The target is a DUF1540 domain-containing protein from Enterococcus.

Target sequence: MAIYYFNKKTDARGNHEVHVISCTHCPEDALFIGVFSTCEEALHKASTTHTSKSFDGCRYCCKDCHNG

Starting nanobody, numbered sequentially along the chain: QVQLVESGGGLVQAGGSLRLSCAASGRTSSISVIGWFRQAPGKEREIVGAISWSRGLTYYADSVRGRVTISRDYAQNTVYLQMNSLKPEDTAVYYCAAEGDYAYAGVMSADEYSYWGQGTQVTVSS

Predicted structure:
């Protein structure tokens, strides 16, 4: 289980990056998603909660979910 | 190496407050997260909450949410656990722990932290 946040700002492709709490690339003003076993679960929760936003996994801490 | 030293434990009456400190030394620039854990007699260590070292993002376990606050003094390499509205069920040895791998997703379990303090006893009397 890990603790997930997303970046308030979007990347160049318009996606909000998802990070674990320990990630040094997670910004100070990130928004909490929840506690999950996988980044796929975190992305799903974020997407269903924030239907107007798009999400992508951080290339470092969420490699399996990174597409950008 | 990172060394962690807890302080601030003691005896407090139910409803009271206590602030624990976790002082980090050594290669503190390698720390990515500090977790607070507690272990009651006969139980496994359980997470109380966590704070990202450089970013200050916090997490609190449901059992303590609304009653605890984790903060840091980054300049002094110290993390605090402020506990309010203490209950006898909060009686435990409290530990701080550190992990340096920023990509390591599993920070909820004690087994996932590399460095530990000695622990400080908190006893809440009714």
């Amino acid at each position: 289980m890990a603790i997930y946040y997303f970046n308030k700002k979007t990347d160049a492709r318009g996606n909000h990056e998802v990070h674990v709490i320990s990630c040094t690339h997670c910004p100070e003003d990130a928004l909490f998603i929840g506690v999950f076993s996988t980044c796929e679960e975190a992305l799903h929760k974020a997407s269903t909660t924030h239907t107007s936003k798009s999400f992508d996994g951080c290339r470092y801490c969420c490699k399996d979910c990174h597409n950008g | 190496q990172v060394q962690l030293v807890e302080s601030g434990g003691g005896l407090v009456q139910a409803g009271g407050s206590l602030r624990l400190s976790c002082a980090a030394s050594g290669r503190t620039s390698s720390i990515s997260v500090i977790g607070w854990f507690r272990q009651a007699p006969g139980k496994e260590r359980e997470i109380v909450g966590a704070i990202s070292w450089s970013r200050g993002l916090t997490y609190y376990a449901d059992s303590v949410r609304g009653r605890v606050t984790i903060s840091r003094d980054y300049a002094q390499n110290t993390v605090y656990l402020q506990m309010n509205s203490l209950k006898p069920e909060d009686t435990a040895v409290y530990y701080c722990a550190a992990e340096g791998d920023y990509a390591y997703a599993g920070v909820m379990s004690a087994d996932e932290y590399s460095y530990w303090g000695q622990g400080t006893q908190v006893t809440v009397s009714s």

Every structure and outcome here is a computer prediction of the interface, with nothing measured in a lab.

The first variant is Ser52Leu, in the binder's CDR2, where the serine rests against the target's Ile21. Its predicted affinity comes out behind that of the starting design, our initial reference. The model finds no convincing way to dock it. Leucine might seem a natural partner for isoleucine, but the space here may only fit something small.

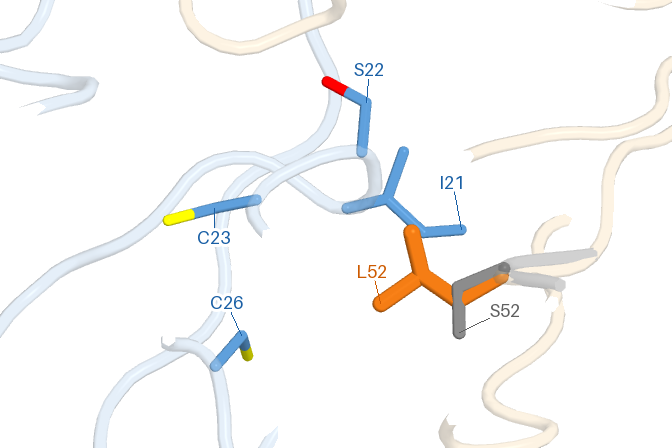
Ser52Leu near the target's Ile21, Ser22, Cys23 and Cys26, with the old side chain gray, the new one orange and target residues blue. Each close-up shows one of several predicted models, with close polar atoms joined by dashes; some don't hold up in repeat predictions, and the text doesn't count them.

Next come Leu57Gly and Tyr59Ser, both in CDR2. The leucine lies against the target's Tyr5, Ile21 and Cys26, and the tyrosine covers its Ile3, Phe32 and Val35. The computed result is weaker binding, with no reliable pose. Both swaps strip side-chain bulk from a largely hydrophobic surface, a plausible cause, though their shares can't be separated.

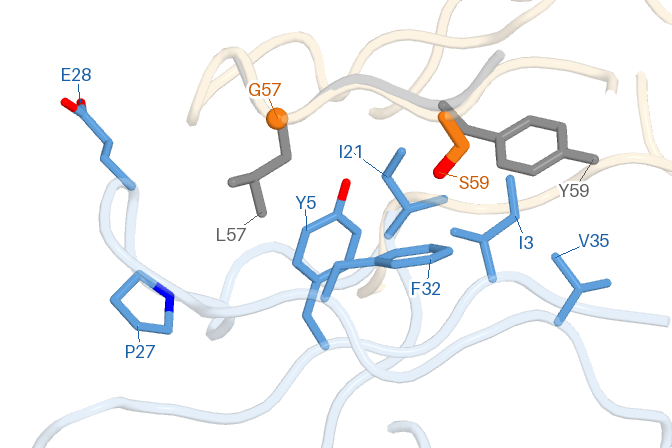
Leu57Gly and Tyr59Ser beside the target's Ile3, Tyr5, Ile21, Phe32 and Val35.

Ser52Pro returns to the binder serine that touches the target's Ile21. Versus the reference, it is predicted to bind worse, and its placement is uncertain. Proline is compact, but its ring restricts the backbone and removes an amide hydrogen. Together with the leucine result, this suggests that the position needs both a small side chain and an ordinary backbone.

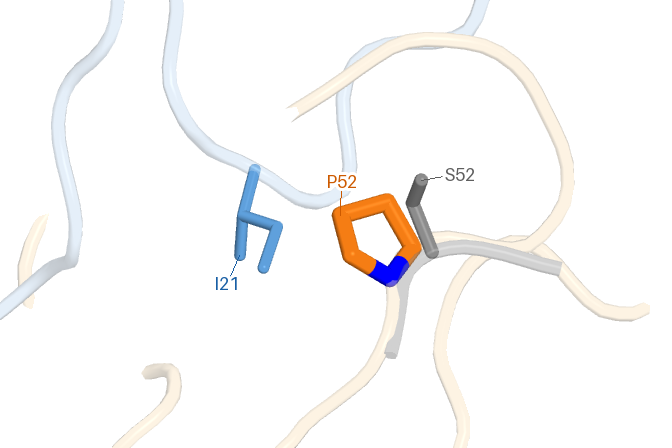
Ser52Pro next to the target's Ile21.

Ser32Thr adds a methyl group to a CDR1 residue that only grazes the target's Ser22. The predicted binding outlook is strongly positive, and this variant becomes the reference. The threonine still only brushes Ser22. Elsewhere, the binder's Tyr104 gains contact with the target's Tyr60, while its Leu57 leaves the target's Ile21. The local contact doesn't explain so large a gain, but a branched side chain may steady CDR1 and shift how the neighboring loops sit.

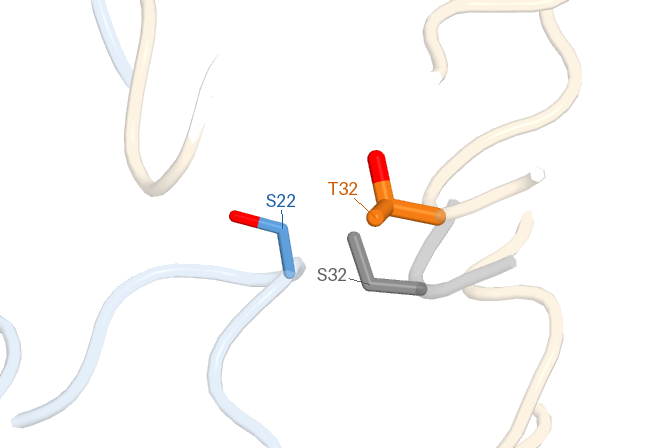
Ser32Thr next to the target's Ser22.

Leu57Arg is paired with Val107Ile in CDR3. In the reference, the leucine touches the target's Tyr5, Cys26 and Glu28, while the valine leans on its Ile3 and makes a backbone-to-backbone hydrogen bond with its Met1. Modelled affinity comes out far behind, and no dependable pose emerges. Arginine may be too long and polar for the leucine's place, even with a glutamate nearby, or isoleucine may crowd the start of the target chain.

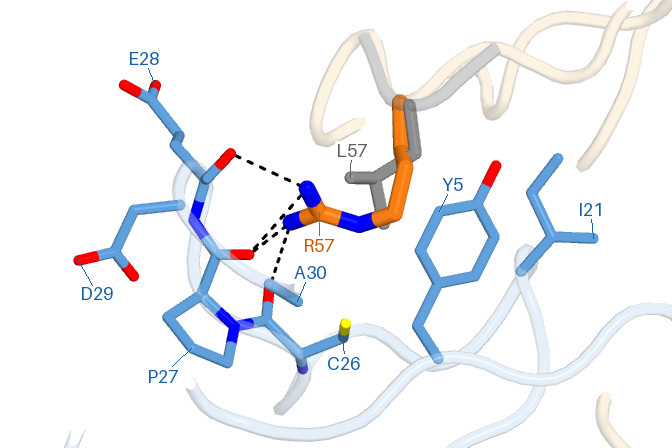
Leu57Arg among the target's Tyr5, Ile21, Cys26 and Glu28.

Thr32Asn and Tyr104Met alter the binder's light touch on the target's Ser22 and a CDR3 ring that spans the target's Val20, Ser22, Cys23, Tyr60 and Cys61. The calculation gives much weaker binding. Asn32 sits against Ser22 and hydrogen bonds to its backbone, but Met104 just skims that serine. The binder's Leu57 regains the target's Ile21, and its Val107 loses the bond to Met1. Losing the broad aromatic contact looks costly, although the asparagine may contribute too.

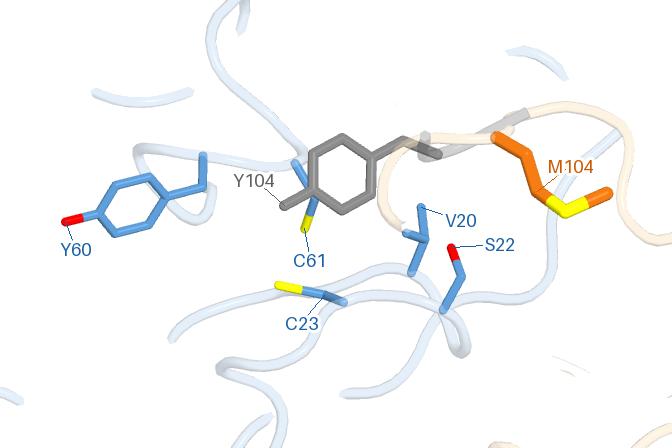
Tyr104Met with the target's Val20, Ser22, Cys23, Tyr60 and Cys61.

Glu112Arg reverses the charge of a CDR3 residue that has no lasting contact with the target. Compared with the reference, it is expected to bind far worse. The arginine makes no steady contact either, yet the binder's Tyr104 loses the target's Cys23 and Tyr60, and its Val107 loses the bond to Met1. The effect seems indirect: an acidic side chain here may help hold CDR3 in shape.

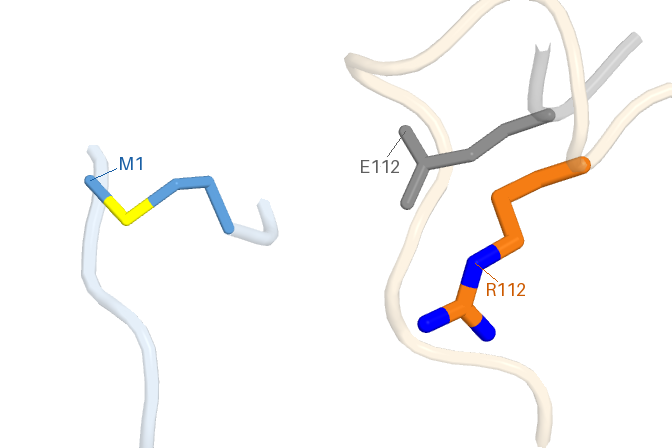
Glu112Arg and the target's Met1.

Arg55Val and Val107Gly shrink two binder side chains. The CDR2 arginine hydrogen bonds to the backbone of the target's Cys26 and lies along its Glu28, while the valine meets its Ile3 and bonds to Met1. The computed outlook is a large improvement, and both swaps enter the reference.

Val55 now nestles against the target's Pro27 and Glu28, and Gly107 lightly touches its Ile3 and Ile21. The binder's Thr32, Val33 and Leu57 gain packing on the target's Ser22, Ile21 and Ala30, respectively. In exchange, Leu57 leaves the target's Cys26 and Glu28, and Tyr104 leaves its Val20. Smaller side chains may let the binder settle into a better fit, but neither swap can claim the credit alone.

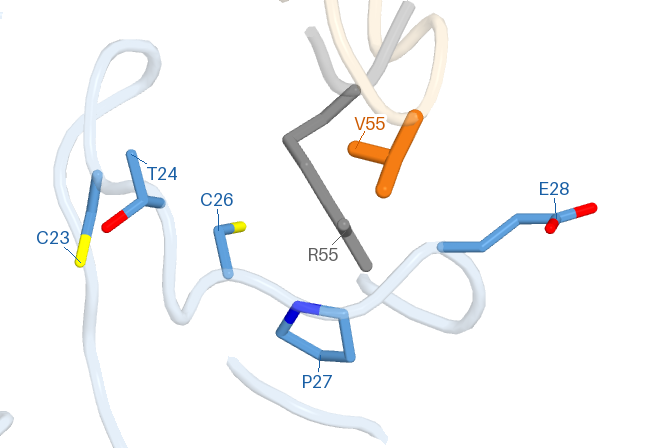
Arg55Val beside the target's Cys26, Pro27 and Glu28.

Thr32Ser and Tyr59Leu change the binder residues resting on the target's Ser22 and on its patch of Ile3, Phe32 and Val35. Set against the reference, predicted affinity falls far behind, with no trustworthy pose. Going back to serine undoes a swap that helped on its own, and leucine may cover the patch less well than a flat ring does.

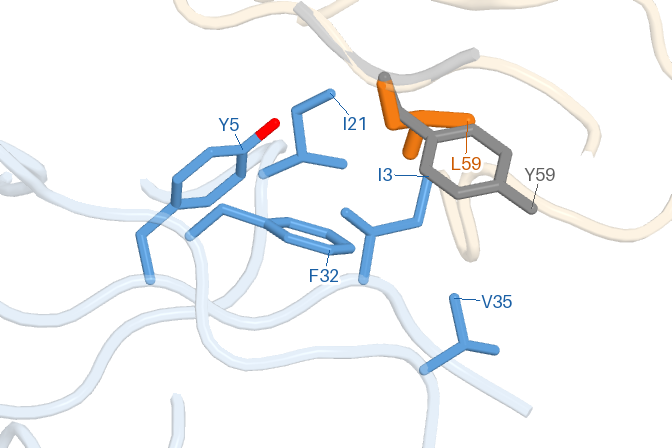
Tyr59Leu facing the target's Ile3, Phe32 and Val35.

Glu112Asp shortens the binder's acidic side chain, which by now grazes the target's Met1. Computed binding is essentially unaltered, so the reference keeps its glutamate. Aspartate grazes Met1 too, and the binder's Thr32 picks up a hydrogen bond to the backbone of the target's Ser22. Alongside the arginine result, this suggests that charge matters more here than exact length.

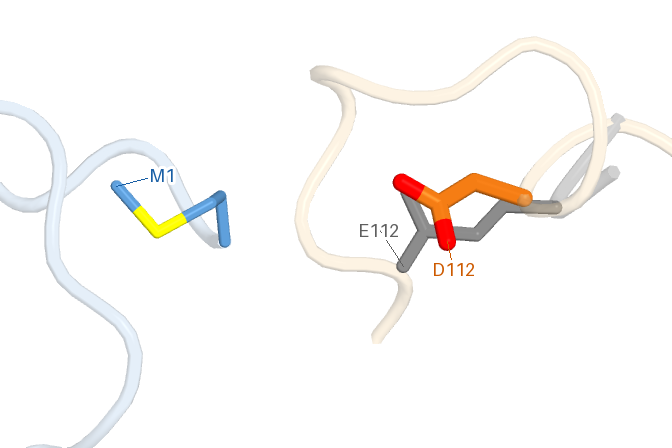
Glu112Asp and the target's Met1.

Leu57Val and Tyr59Phe are conservative swaps in CDR2, where the leucine contacts the target's Tyr5 and Ala30 and the tyrosine its Ile3, Phe32 and Val35. Versus the reference, the variant is modelled to bind worse. Phe59 keeps all the tyrosine's partners, while Val57 keeps Tyr5 and trades Ala30 for the target's Phe32. The binder's Val55 moves from the target's Glu28 to Cys26, and its Thr58 loses a backbone hydrogen bond to Tyr5. That slippage may be the cost, whether it stems from the shorter valine or the missing hydroxyl.

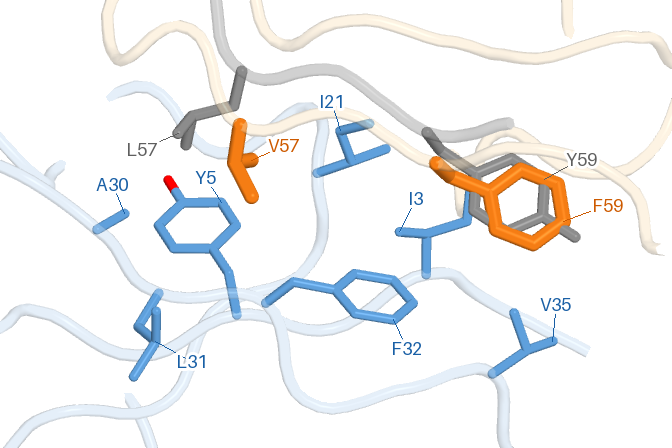
Leu57Val and Tyr59Phe against the target's Ile3, Tyr5, Ala30, Phe32 and Val35.

Thr32Asn comes with Val55Arg, replacing the binder's contacts with the target's Ser22 and with its Pro27 and Glu28. The predicted outlook is negative. Asn32 only brushes the target's Ser22 and Thr24, whereas Arg55 hydrogen bonds to the backbone of its Thr24 and Cys26 and lies across Cys26, Pro27 and Glu28. These extra bonds don't rescue the pair, perhaps because pinning down a flexible arginine has a price, or because position 32 fits less snugly.

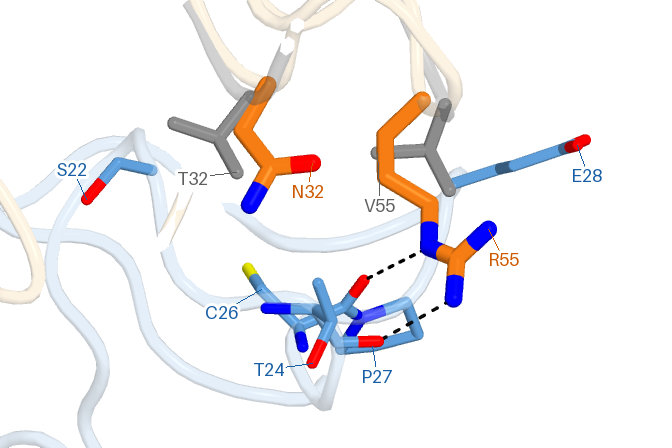
Thr32Asn and Val55Arg with the target's Ser22, Thr24, Cys26, Pro27 and Glu28.

Val33Phe and Val55Lys replace two binder valines, one on the target's Ile21 and Ser22, the other on its Pro27 and Glu28. Modelled affinity lands far behind the reference. Lys55 bonds to the backbone of the target's Thr24 and Cys26 and touches Glu28, while Phe33 retains only Ser22. The binder's Thr32 and Ser52 also lose their packing on the target's Ser22 and Ile21. The bulky ring may be prying this region open, though the lysine could share the blame.

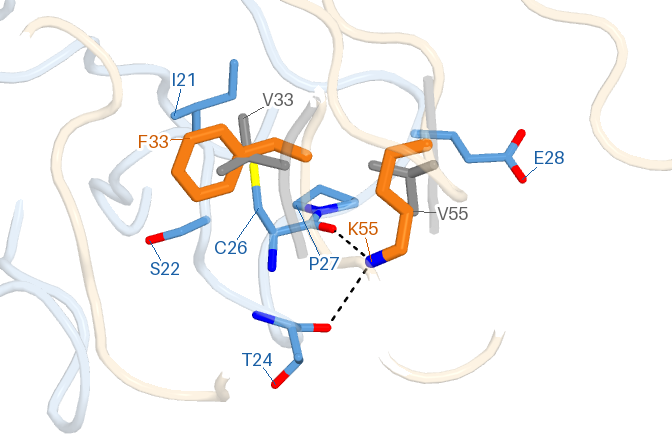
Val33Phe and Val55Lys near the target's Ile21, Ser22, Thr24, Cys26 and Glu28.

Tyr102Lys and Ala103Asn change neighboring CDR3 residues, neither of which steadily touches the target in the reference. The computation points to tighter binding, and both swaps are carried forward. The new side chains make no lasting contact either, so contacts don't explain the gain. More polar residues may simply suit this stretch of loop.

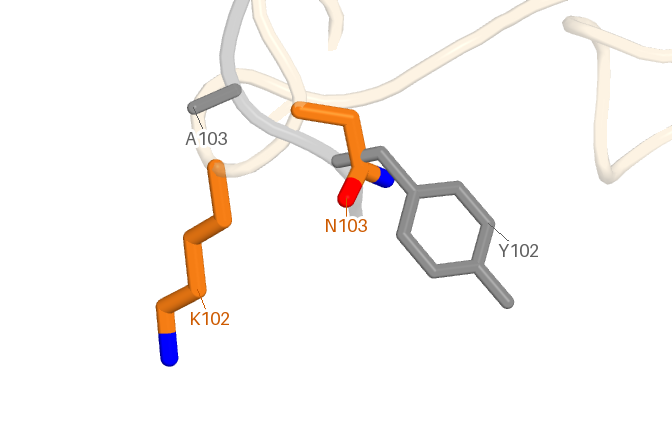
Tyr102Lys and Ala103Asn, with no target residue close enough to be drawn.

Thr32Asn is now combined with Gly106Pro. The binder's threonine sits on the target's Ser22, and its glycine forms a backbone-to-backbone hydrogen bond with the target's Ile3. Relative to the reference, the pair is predicted to bind far worse. Both new residues touch Ser22, but the bond to Ile3 is gone. Proline has no amide hydrogen to donate and stiffens the loop, which could explain the drop, although asparagine at 32 has only appeared in variants that fared poorly.

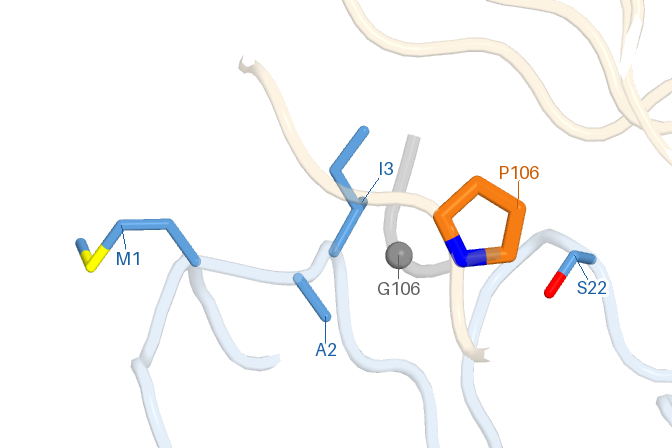
Gly106Pro beside the target's Met1, Ala2, Ile3 and Ser22.

Ser52Phe and Tyr59Ser alter the binder's contacts with the target's Ile21 and with its Ile3, Phe32 and Val35. The modelled outlook is sharply negative, and the variant finds no clear pose. It probably puts a ring where there is little room while removing one from a patch that needs covering, in line with the earlier swaps at both positions.

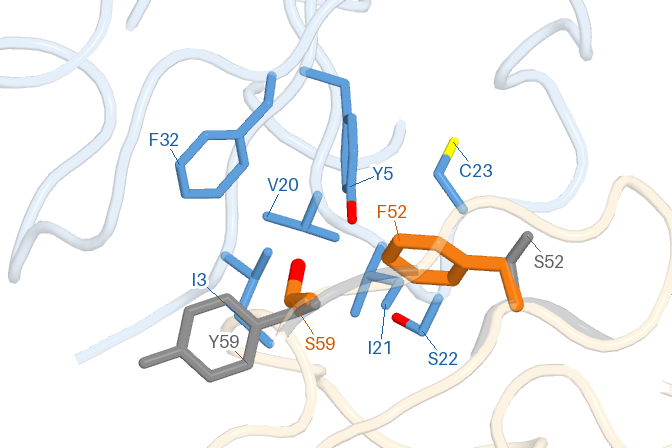
Ser52Phe and Tyr59Ser near the target's Ile3, Ile21 and Phe32.

Ala50Gln enlarges a CDR2 residue that lightly touches the target's Ile3 and Ile21. Its predicted affinity comes out far behind the reference, and the model can't place it with confidence. A longer, polar side chain likely has neither room nor a hydrogen-bonding partner beside those isoleucines.

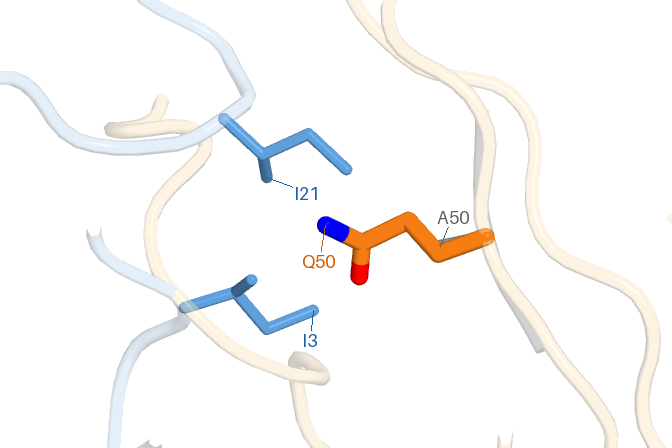
Ala50Gln next to the target's Ile3 and Ile21.

The best design overall carries Ser32Thr, Arg55Val, Tyr102Lys, Ala103Asn and Val107Gly. It has a confidently modelled interface and is predicted to bind far better than the starting nanobody.

Final sequence: QVQLVESGGGLVQAGGSLRLSCAASGRTSSITVIGWFRQAPGKEREIVGAISWSVGLTYYADSVRGRVTISRDYAQNTVYLQMNSLKPEDTAVYYCAAEGDKNYAGGMSADEYSYWGQGTQVTVSS

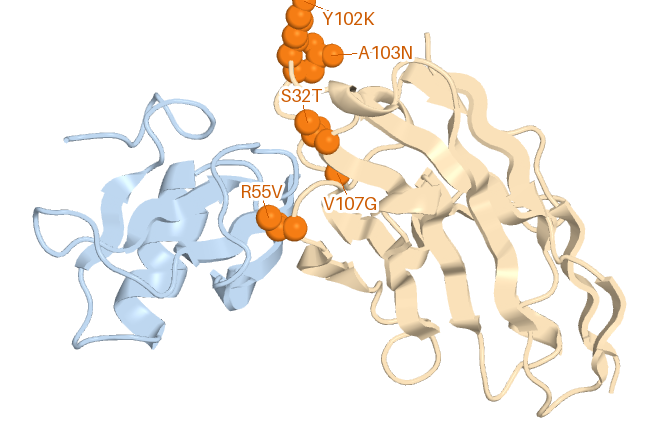
The final complex, with the target pale blue, the binder pale orange and the side chains that differ from the start as orange spheres.

For this target, the predictions favor broad hydrophobic cover. The binder's Tyr59 lies over the target's Ile3, Phe32 and Val35, its Met108 over Met1, Ala2, Ile3 and Val35, and its Leu57 against Tyr5 and Ala30. A second aromatic, the binder's Tyr104, meets the target's Cys23, Tyr60 and Cys61. Backbone hydrogen bonds run from the binder's Thr58, Ala105 and Gly106 to the target's Tyr5, Ser22 and Ile3, respectively.

Around the target's Ile21 and Ser22, the predictions favor compact binder residues: Thr32, Val33, Ala50 and Ser52. They also prefer the binder's Val55, on the target's Pro27 and Glu28, in combination with Gly107, along with an acidic residue at 112 and the polar pair at 102 and 103.

They argue against bulk at binder positions 33, 50 and 52, proline at 52 or 106, long positive side chains at 55, 57 or 112, and trimming Leu57, Tyr59 or Tyr104. Many of these preferences come from paired swaps, so the clearest evidence is at positions 32, 50, 52 and 112, which were changed on their own.